# Minibinder mutants against the DUF3168 domain-containing protein from Sinorhizobium

Target sequence: MEEAITALLSGVAGGRRFWTRAPQKQADGSAMPRPYVVLFRIDGVPSYHYRGRDLISSRIQANCYSDTFTSAKQTARALIAAVEGHSAGIIQGIFIEDAGRDVTASDPGEVTPLFAIAVEFTVIHSA

Starting binder sequence: GHENIVLALFRVYRVRGPEAARAALRDVFNFPDISERERERILRVVNRRYPHEEEFRRLAREELEAARQ

This is the structural model for those sequences.
Amino acid sequence: MEEAITALLSGVAGGRRFWTRAPQKQADGSAMPRPYVVLFRIDGVPSYHYRGRDLISSRIQANCYSDTFTSAKQTARALIAAVEGHSAGIIQGIFIEDAGRDVTASDPGEVTPLFAIAVEFTVIHSA
Amino acid sequence: GHENIVLALFRVYRVRGPEAARAALRDVFNFPDISERERERILRVVNRRYPHEEEFRRLAREELEAARQ
């Protein structure tokens, strides 16, 4: 499931999307460019029986970080547009639960100001 | 909440100075879907969290008033 979401977000934030934690620096040692997205799987998953298959409900939080509030909000809107209503492969559907709230940028790079908007969505998928 | 956005704004003020903070405040207060209620709540958080930051509080008041035009 995560690989499919990662692929779906390839056009969001210049392709800078990371599960759980973003690197503070790029491979060449330069600072991580803005915007970028950090994704978390945040909830338990009920089993569904559909056409003889077990389906999983996964709750994802996507934190959209940027140097300005507007850029963070635009990144969140682009993320919603990329995932909302998607149905292909193992993904049966994606439903937006929270279209954006401001969250704390708790990245260890706190010396550099960041704005952060969280989007929450549910992915219905096969195992 | 509004505490997180205010913290980010104050970090802009401390790290990059008052003119950068003014631009960041303007960006927030003029964001297309922001309500007057949200603007007021943000200013209240600024005043509560940073009661002794007279310049930062003044910048926030000025940019809120400018956005109301």

All structures and effects on binding described here were predicted by computation, and none was measured in the laboratory.

## The binder helices and the target's aromatic patch

The starting design served as the first lead. The mutation I5F replaced Ile5 in binder helix 1, which rested against target Phe69 and Phe115. The modelled interaction became much weaker. The mutant could not be placed reliably on the target, so its contacts offered no explanation, although a rigid ring may have been too bulky to fit beside the two target rings.

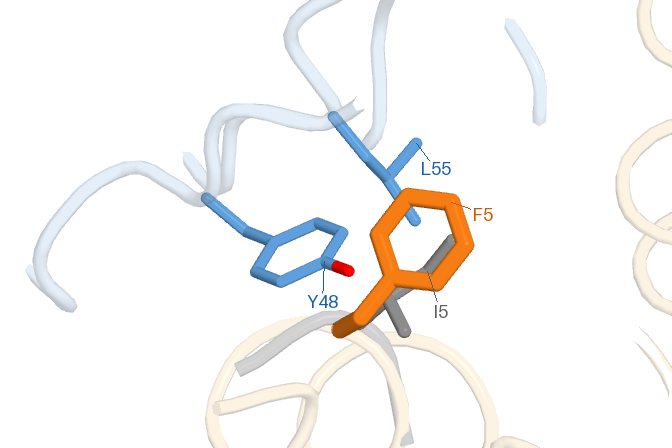
I5F near target Tyr48 and Leu55, with the earlier binder overlaid on the new pose, the old side chain in gray, the new one in orange and target residues in blue. In every panel, a dashed line is a polar contact in that particular model; a bond that most other predictions lack is treated as absent in the text.

V28F enlarged Val28 in binder helix 2, another neighbour of target Phe69. Predicted binding was essentially unchanged, and the mutation was not kept. The new ring still touched Phe69, and binder Asp27 picked up a contact with target Thr68. This position apparently had room for a larger hydrophobic group but gained little from one.

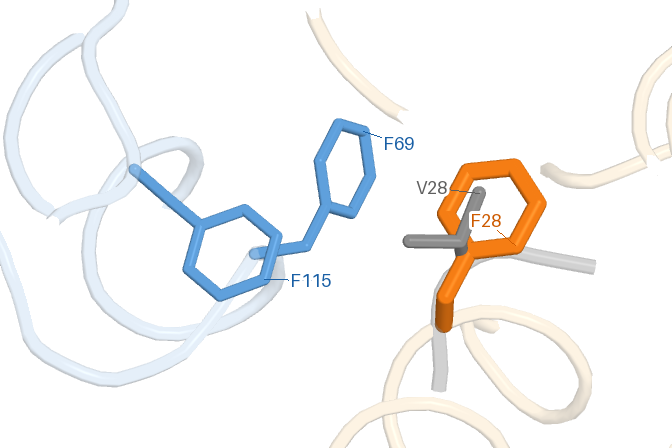
V28F with target Phe69 and Phe115.

N4W+D27P changed a polar residue in each helix. Binder Asn4 lay along target Asp102, Val103 and Thr104, hydrogen bonding to Thr104 and the backbone of Asp102. Binder Asp27 made hydrogen bonds to the backbone of target Phe69 and Thr70, and to the Thr70 side chain. The predicted effect was strongly negative, and no dependable binding mode emerged. Tryptophan cannot reproduce the bonds of a small amide, and proline both removes the carboxylate and tends to distort helices, so either mutation could have been responsible.

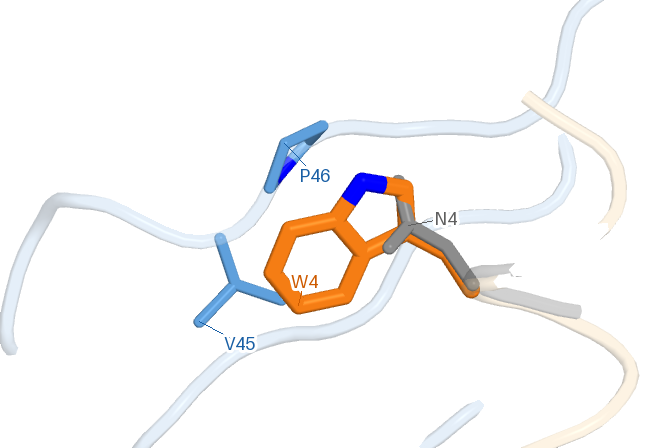
N4W near target Val45 and Pro46, with the earlier binder overlaid on the new pose.

A8Y put a tyrosine in place of binder Ala8, whose methyl group met target Phe115. This was predicted to weaken binding greatly. The binder's position became uncertain, plausibly because helix 1 ran too close to the target here to accommodate a large ring.

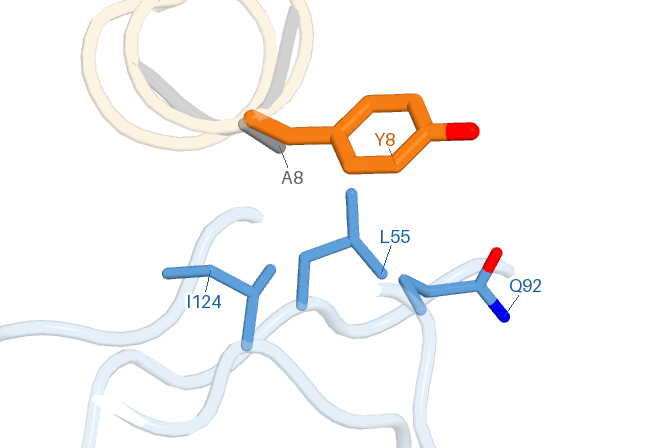
A8Y near target Leu55, Gln92 and Ile124, with the earlier binder superimposed on the new pose.

N4Q+A24I lengthened the binder amide that bonded to target Asp102 and Thr104, and enlarged Ala24 in helix 2, which only grazed target Phe115. The modelled interaction was far weaker than that of the current lead, with no well-defined complex. Glutamine may have carried the amide past its partners, or isoleucine may have crowded the aromatic patch. Neither mutation was tested alone.

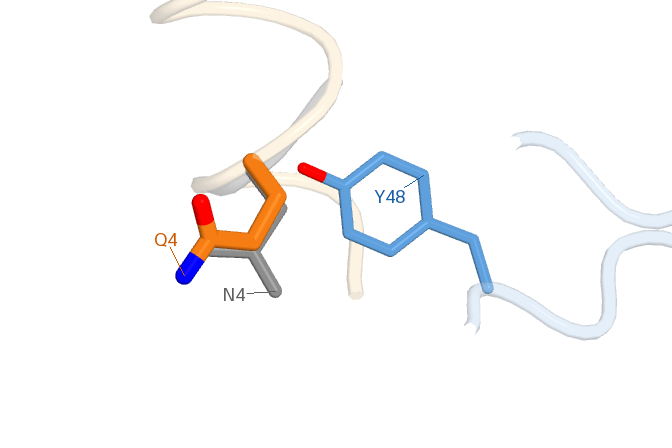
N4Q near target Tyr48, with the earlier binder overlaid on the new pose.

I5Q placed a polar side chain where binder Ile5 touched target Phe69 and Phe115. A large weakening of binding was predicted, and the starting design remained the current lead. The mutant had no trustworthy placement. Together with I5F, this suggested that position 5 needed a hydrophobic side chain without the bulk of a ring.

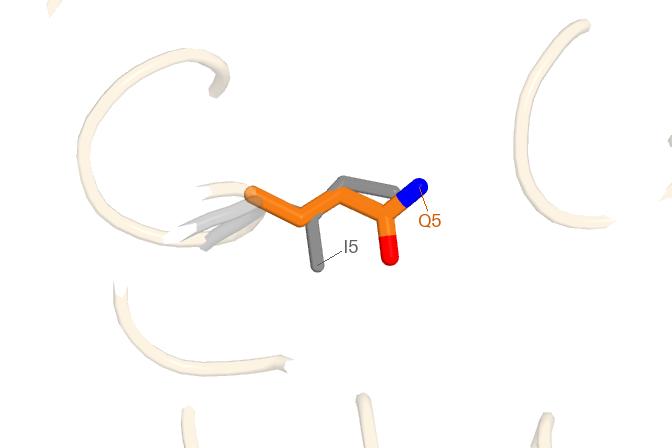
I5Q, with the earlier binder superimposed on the new pose.

## Around the target helix bearing Phe69 and Lys73

F31H altered the binder loop after helix 2, where Phe31 lay against target Phe69, Thr70, Lys73 and Arg77. The modelled interaction became much stronger, and this mutant took over as the current lead. His31 kept the contacts with Phe69, Thr70 and Lys73 but no longer reached Arg77. Further along the loop, binder Asp33 now touched target Lys73 and formed a salt bridge with it, while binder Ile34 met target Phe69. The smaller, polar ring probably suited this partly charged surface and let the rest of the loop settle against it.

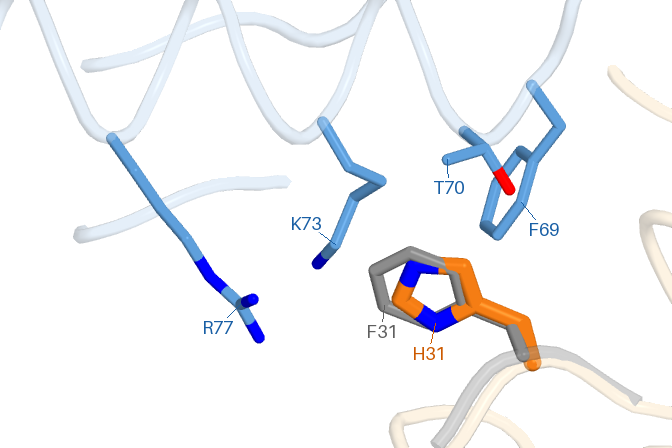
F31H with target Phe69, Thr70, Lys73 and Arg77.

D27S, made on the F31H background, shortened the binder residue that hydrogen bonded to target Phe69 and Thr70. Its predicted effect was sharply negative, and the binder could no longer be positioned with confidence. Aspartate is well suited to accepting hydrogen bonds from exposed backbone NH groups at the start of a helix. A short, neutral serine probably could not cap the target helix in the same way.

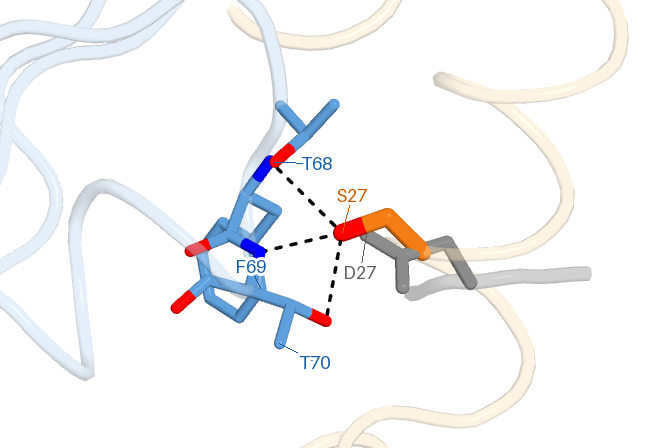
D27S with target Thr68, Phe69 and Thr70.

## Helix 1 and the target backbone at Leu114

E3G+A8S changed two residues of binder helix 1: Glu3, which made only glancing contact with target Asp102, and Ala8, which sat against target Phe115. The pair was predicted to strengthen binding, so the current lead became E3G+A8S+F31H. Gly3 had no persistent contact with the target. Ser8 stayed against Phe115 and added a hydrogen bond to the backbone of target Leu114, apparently fitting where tyrosine had not. That bond may have helped, as may the removal of a negative charge near target Asp102, but the two contributions could not be separated.

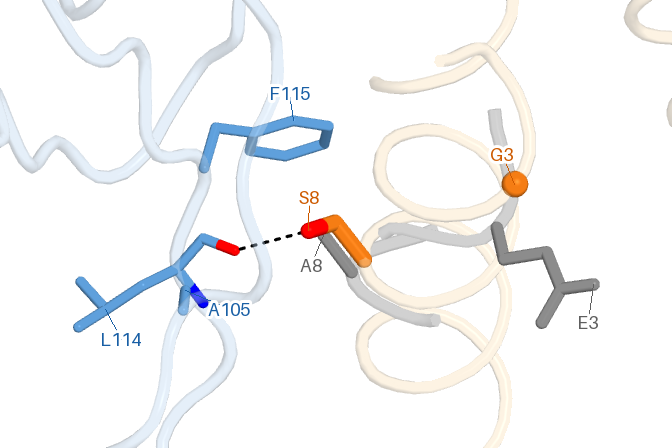
E3G+A8S with target Ala105, Leu114 and Phe115.

## Helix 2, the adjoining loop and the target's basic residues

H31Y put a larger ring at binder position 31, where histidine touched target Phe69, Thr70 and Lys73. The modelled interaction weakened considerably. Tyr31 retained those contacts and added a hydrogen bond to target Arg77, and binder Ile5 gained a contact with target Phe115. However, binder Asp33 lost its packing against Lys73 and the salt bridges it made in the current lead to both Lys73 and Arg77. Like phenylalanine, tyrosine seemed to keep Asp33 from these partners, a cost that the new hydrogen bond apparently did not repay.

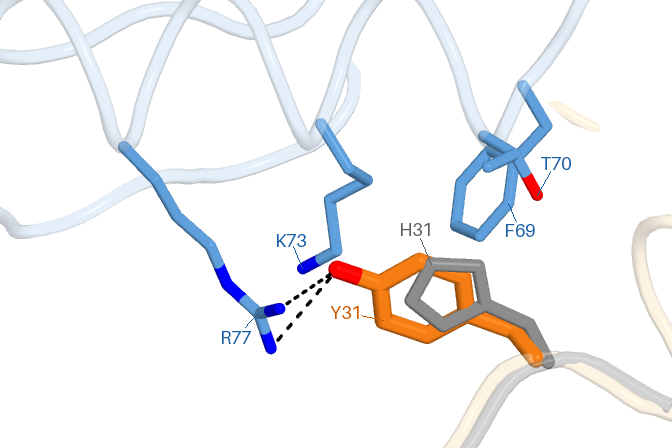
H31Y with target Phe69, Thr70, Lys73 and Arg77.

D27S was then tested on E3G+A8S+F31H, where binder Asp27 still bonded to target Phe69 and Thr70. Predicted binding was again much weaker, without a reliable arrangement of the two chains. The changes in helix 1 did not appear to make the carboxylate dispensable.

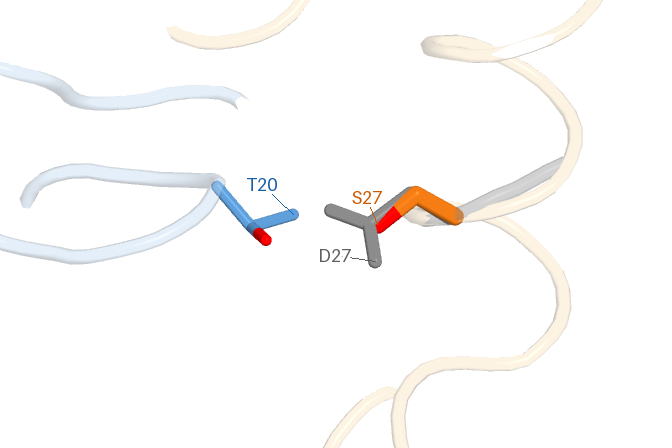
D27S near target Thr20, with the earlier binder overlaid on the new pose.

H31L exchanged the binder's imidazole, in contact with target Phe69, Thr70 and Lys73, for an aliphatic side chain. The predicted effect was large and negative, and the binding mode was unresolved. Simply being smaller than phenylalanine therefore seemed insufficient. Of the four residues tried here, only histidine combined compact size with polarity, which may explain the preference.

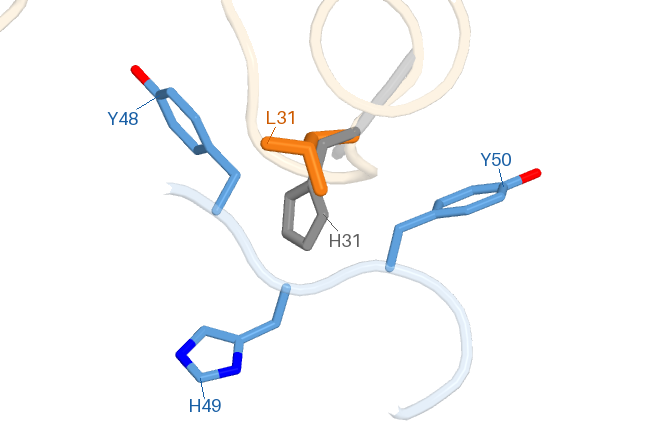
H31L near target Tyr48, His49 and Tyr50, with the earlier binder superimposed on the new pose.

D27F+D33P replaced two binder aspartates: Asp27, bonded to target Phe69 and Thr70, and Asp33, paired with target Lys73 and Arg77. This mutant was predicted to bind far more weakly than the current lead, and it gave no credible complex. Neither new side chain could supply the original polar interactions, though the share of the loss due to each was unknown.

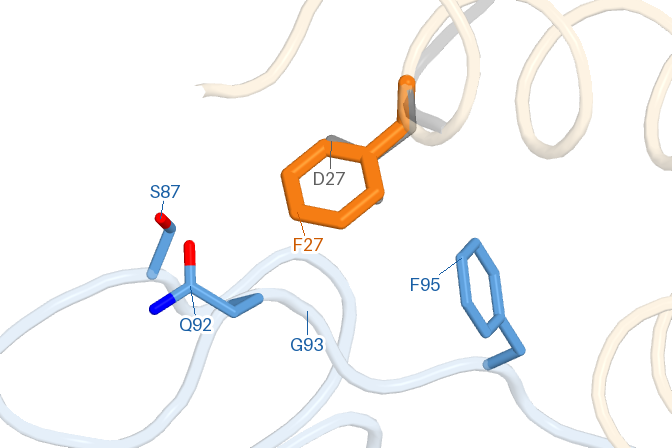
D27F near target Ser87, Gln92, Gly93 and Phe95, with the earlier binder overlaid on the new pose.

D33F changed only binder Asp33, the salt-bridge partner of target Lys73 and Arg77. The result was a much weaker modelled interaction. Phe33 lay against both basic residues but could form no salt bridge, which suggested that charge mattered more here than surface contact.

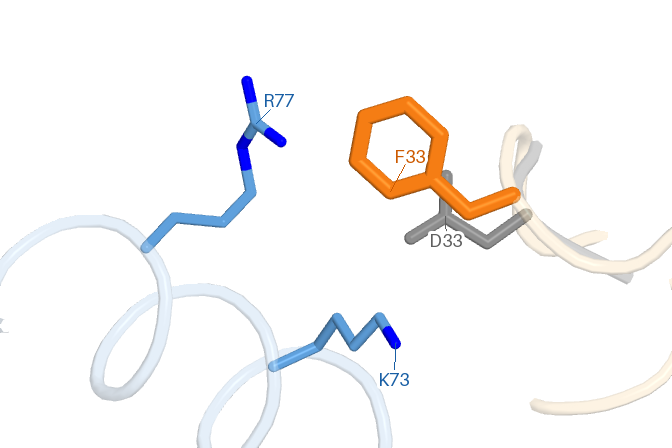
D33F with target Lys73 and Arg77.

D33Q substituted a neutral amide for the same binder carboxylate beside target Lys73 and Arg77. It was predicted to weaken binding, though less severely than D33F, and the current lead stood. Gln33 only brushed Lys73. Polarity alone appeared to be a poor substitute for a negative charge.

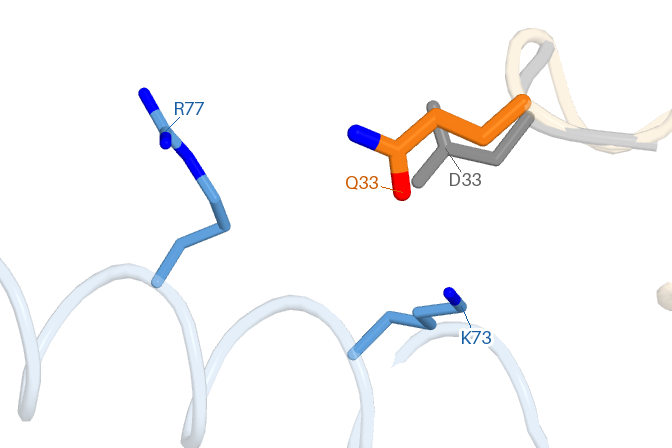
D33Q with target Lys73 and Arg77.

## Helix 1 between target Phe69 and Phe115

I5L moved the branch point of binder Ile5, which in the current lead touched target Phe69 and Asp102. The predicted effect was positive, and the mutation was kept. Leu5 held both contacts and also reached target Phe115, which isoleucine had touched in the starting design but not in this background. Leucine probably fitted the space between the two rings better, without the bulk of phenylalanine or the polarity of glutamine.

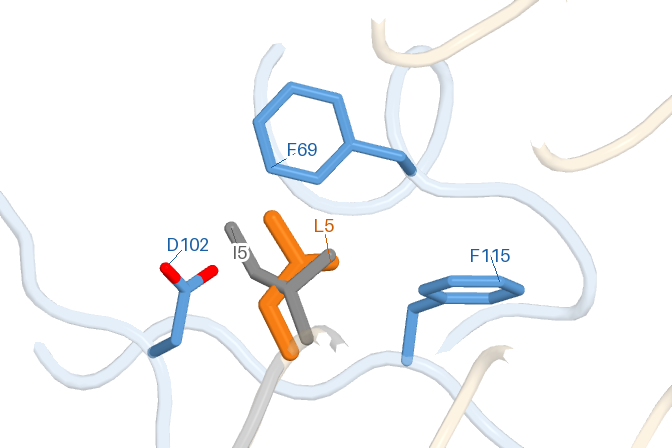
I5L with target Phe69, Asp102 and Phe115.

## The whole interface

The best design of the series was E3G+I5L+A8S+F31H. Its modelled interaction was much stronger than that of the starting design, and its interface was predicted with confidence.

Final binder sequence: GHGNLVLSLFRVYRVRGPEAARAALRDVFNHPDISERERERILRVVNRRYPHEEEFRRLAREELEAARQ

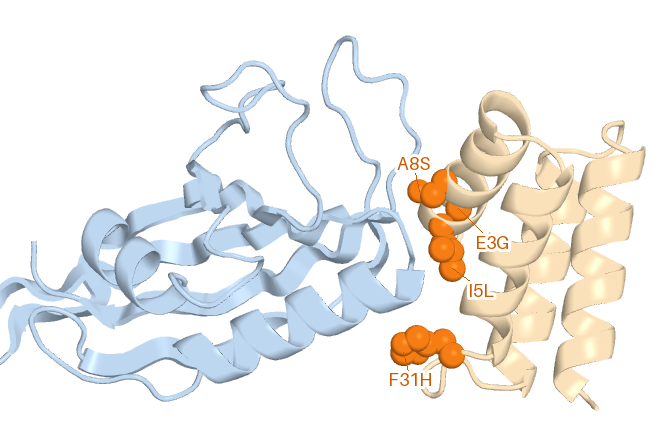
The whole final complex, with the target in pale blue, the binder in pale orange and the side chains that differ from the start as orange spheres.

The predictions favored a binder that covered target Phe69, Pro113 and Phe115 mainly with aliphatic side chains. Binder Leu5 spanned both rings, Leu9 and Val12 met Phe115, and Val28 and Ile34 met Phe69, while binder Arg11, Val12 and Val15 lay against Pro113.

Around this hydrophobic centre, they favored short polar side chains that could bond to the target backbone: binder Asn4 at target Asp102, binder Asp27 at target Phe69 and Thr70, and binder Ser8 at target Leu114. The case for Asp27 was the clearest, since Asn4 was replaced and Ser8 introduced only in double mutants. In the binder loop, the preferred combination was a compact, polar histidine at position 31 and a negative charge at position 33, facing target Lys73 and Arg77.

The changes to avoid, according to the predictions, were large rings at binder positions 5 and 8, a polar residue at 5, phenylalanine, tyrosine or leucine at 31, and loss of the carboxylate at either 27 or 33.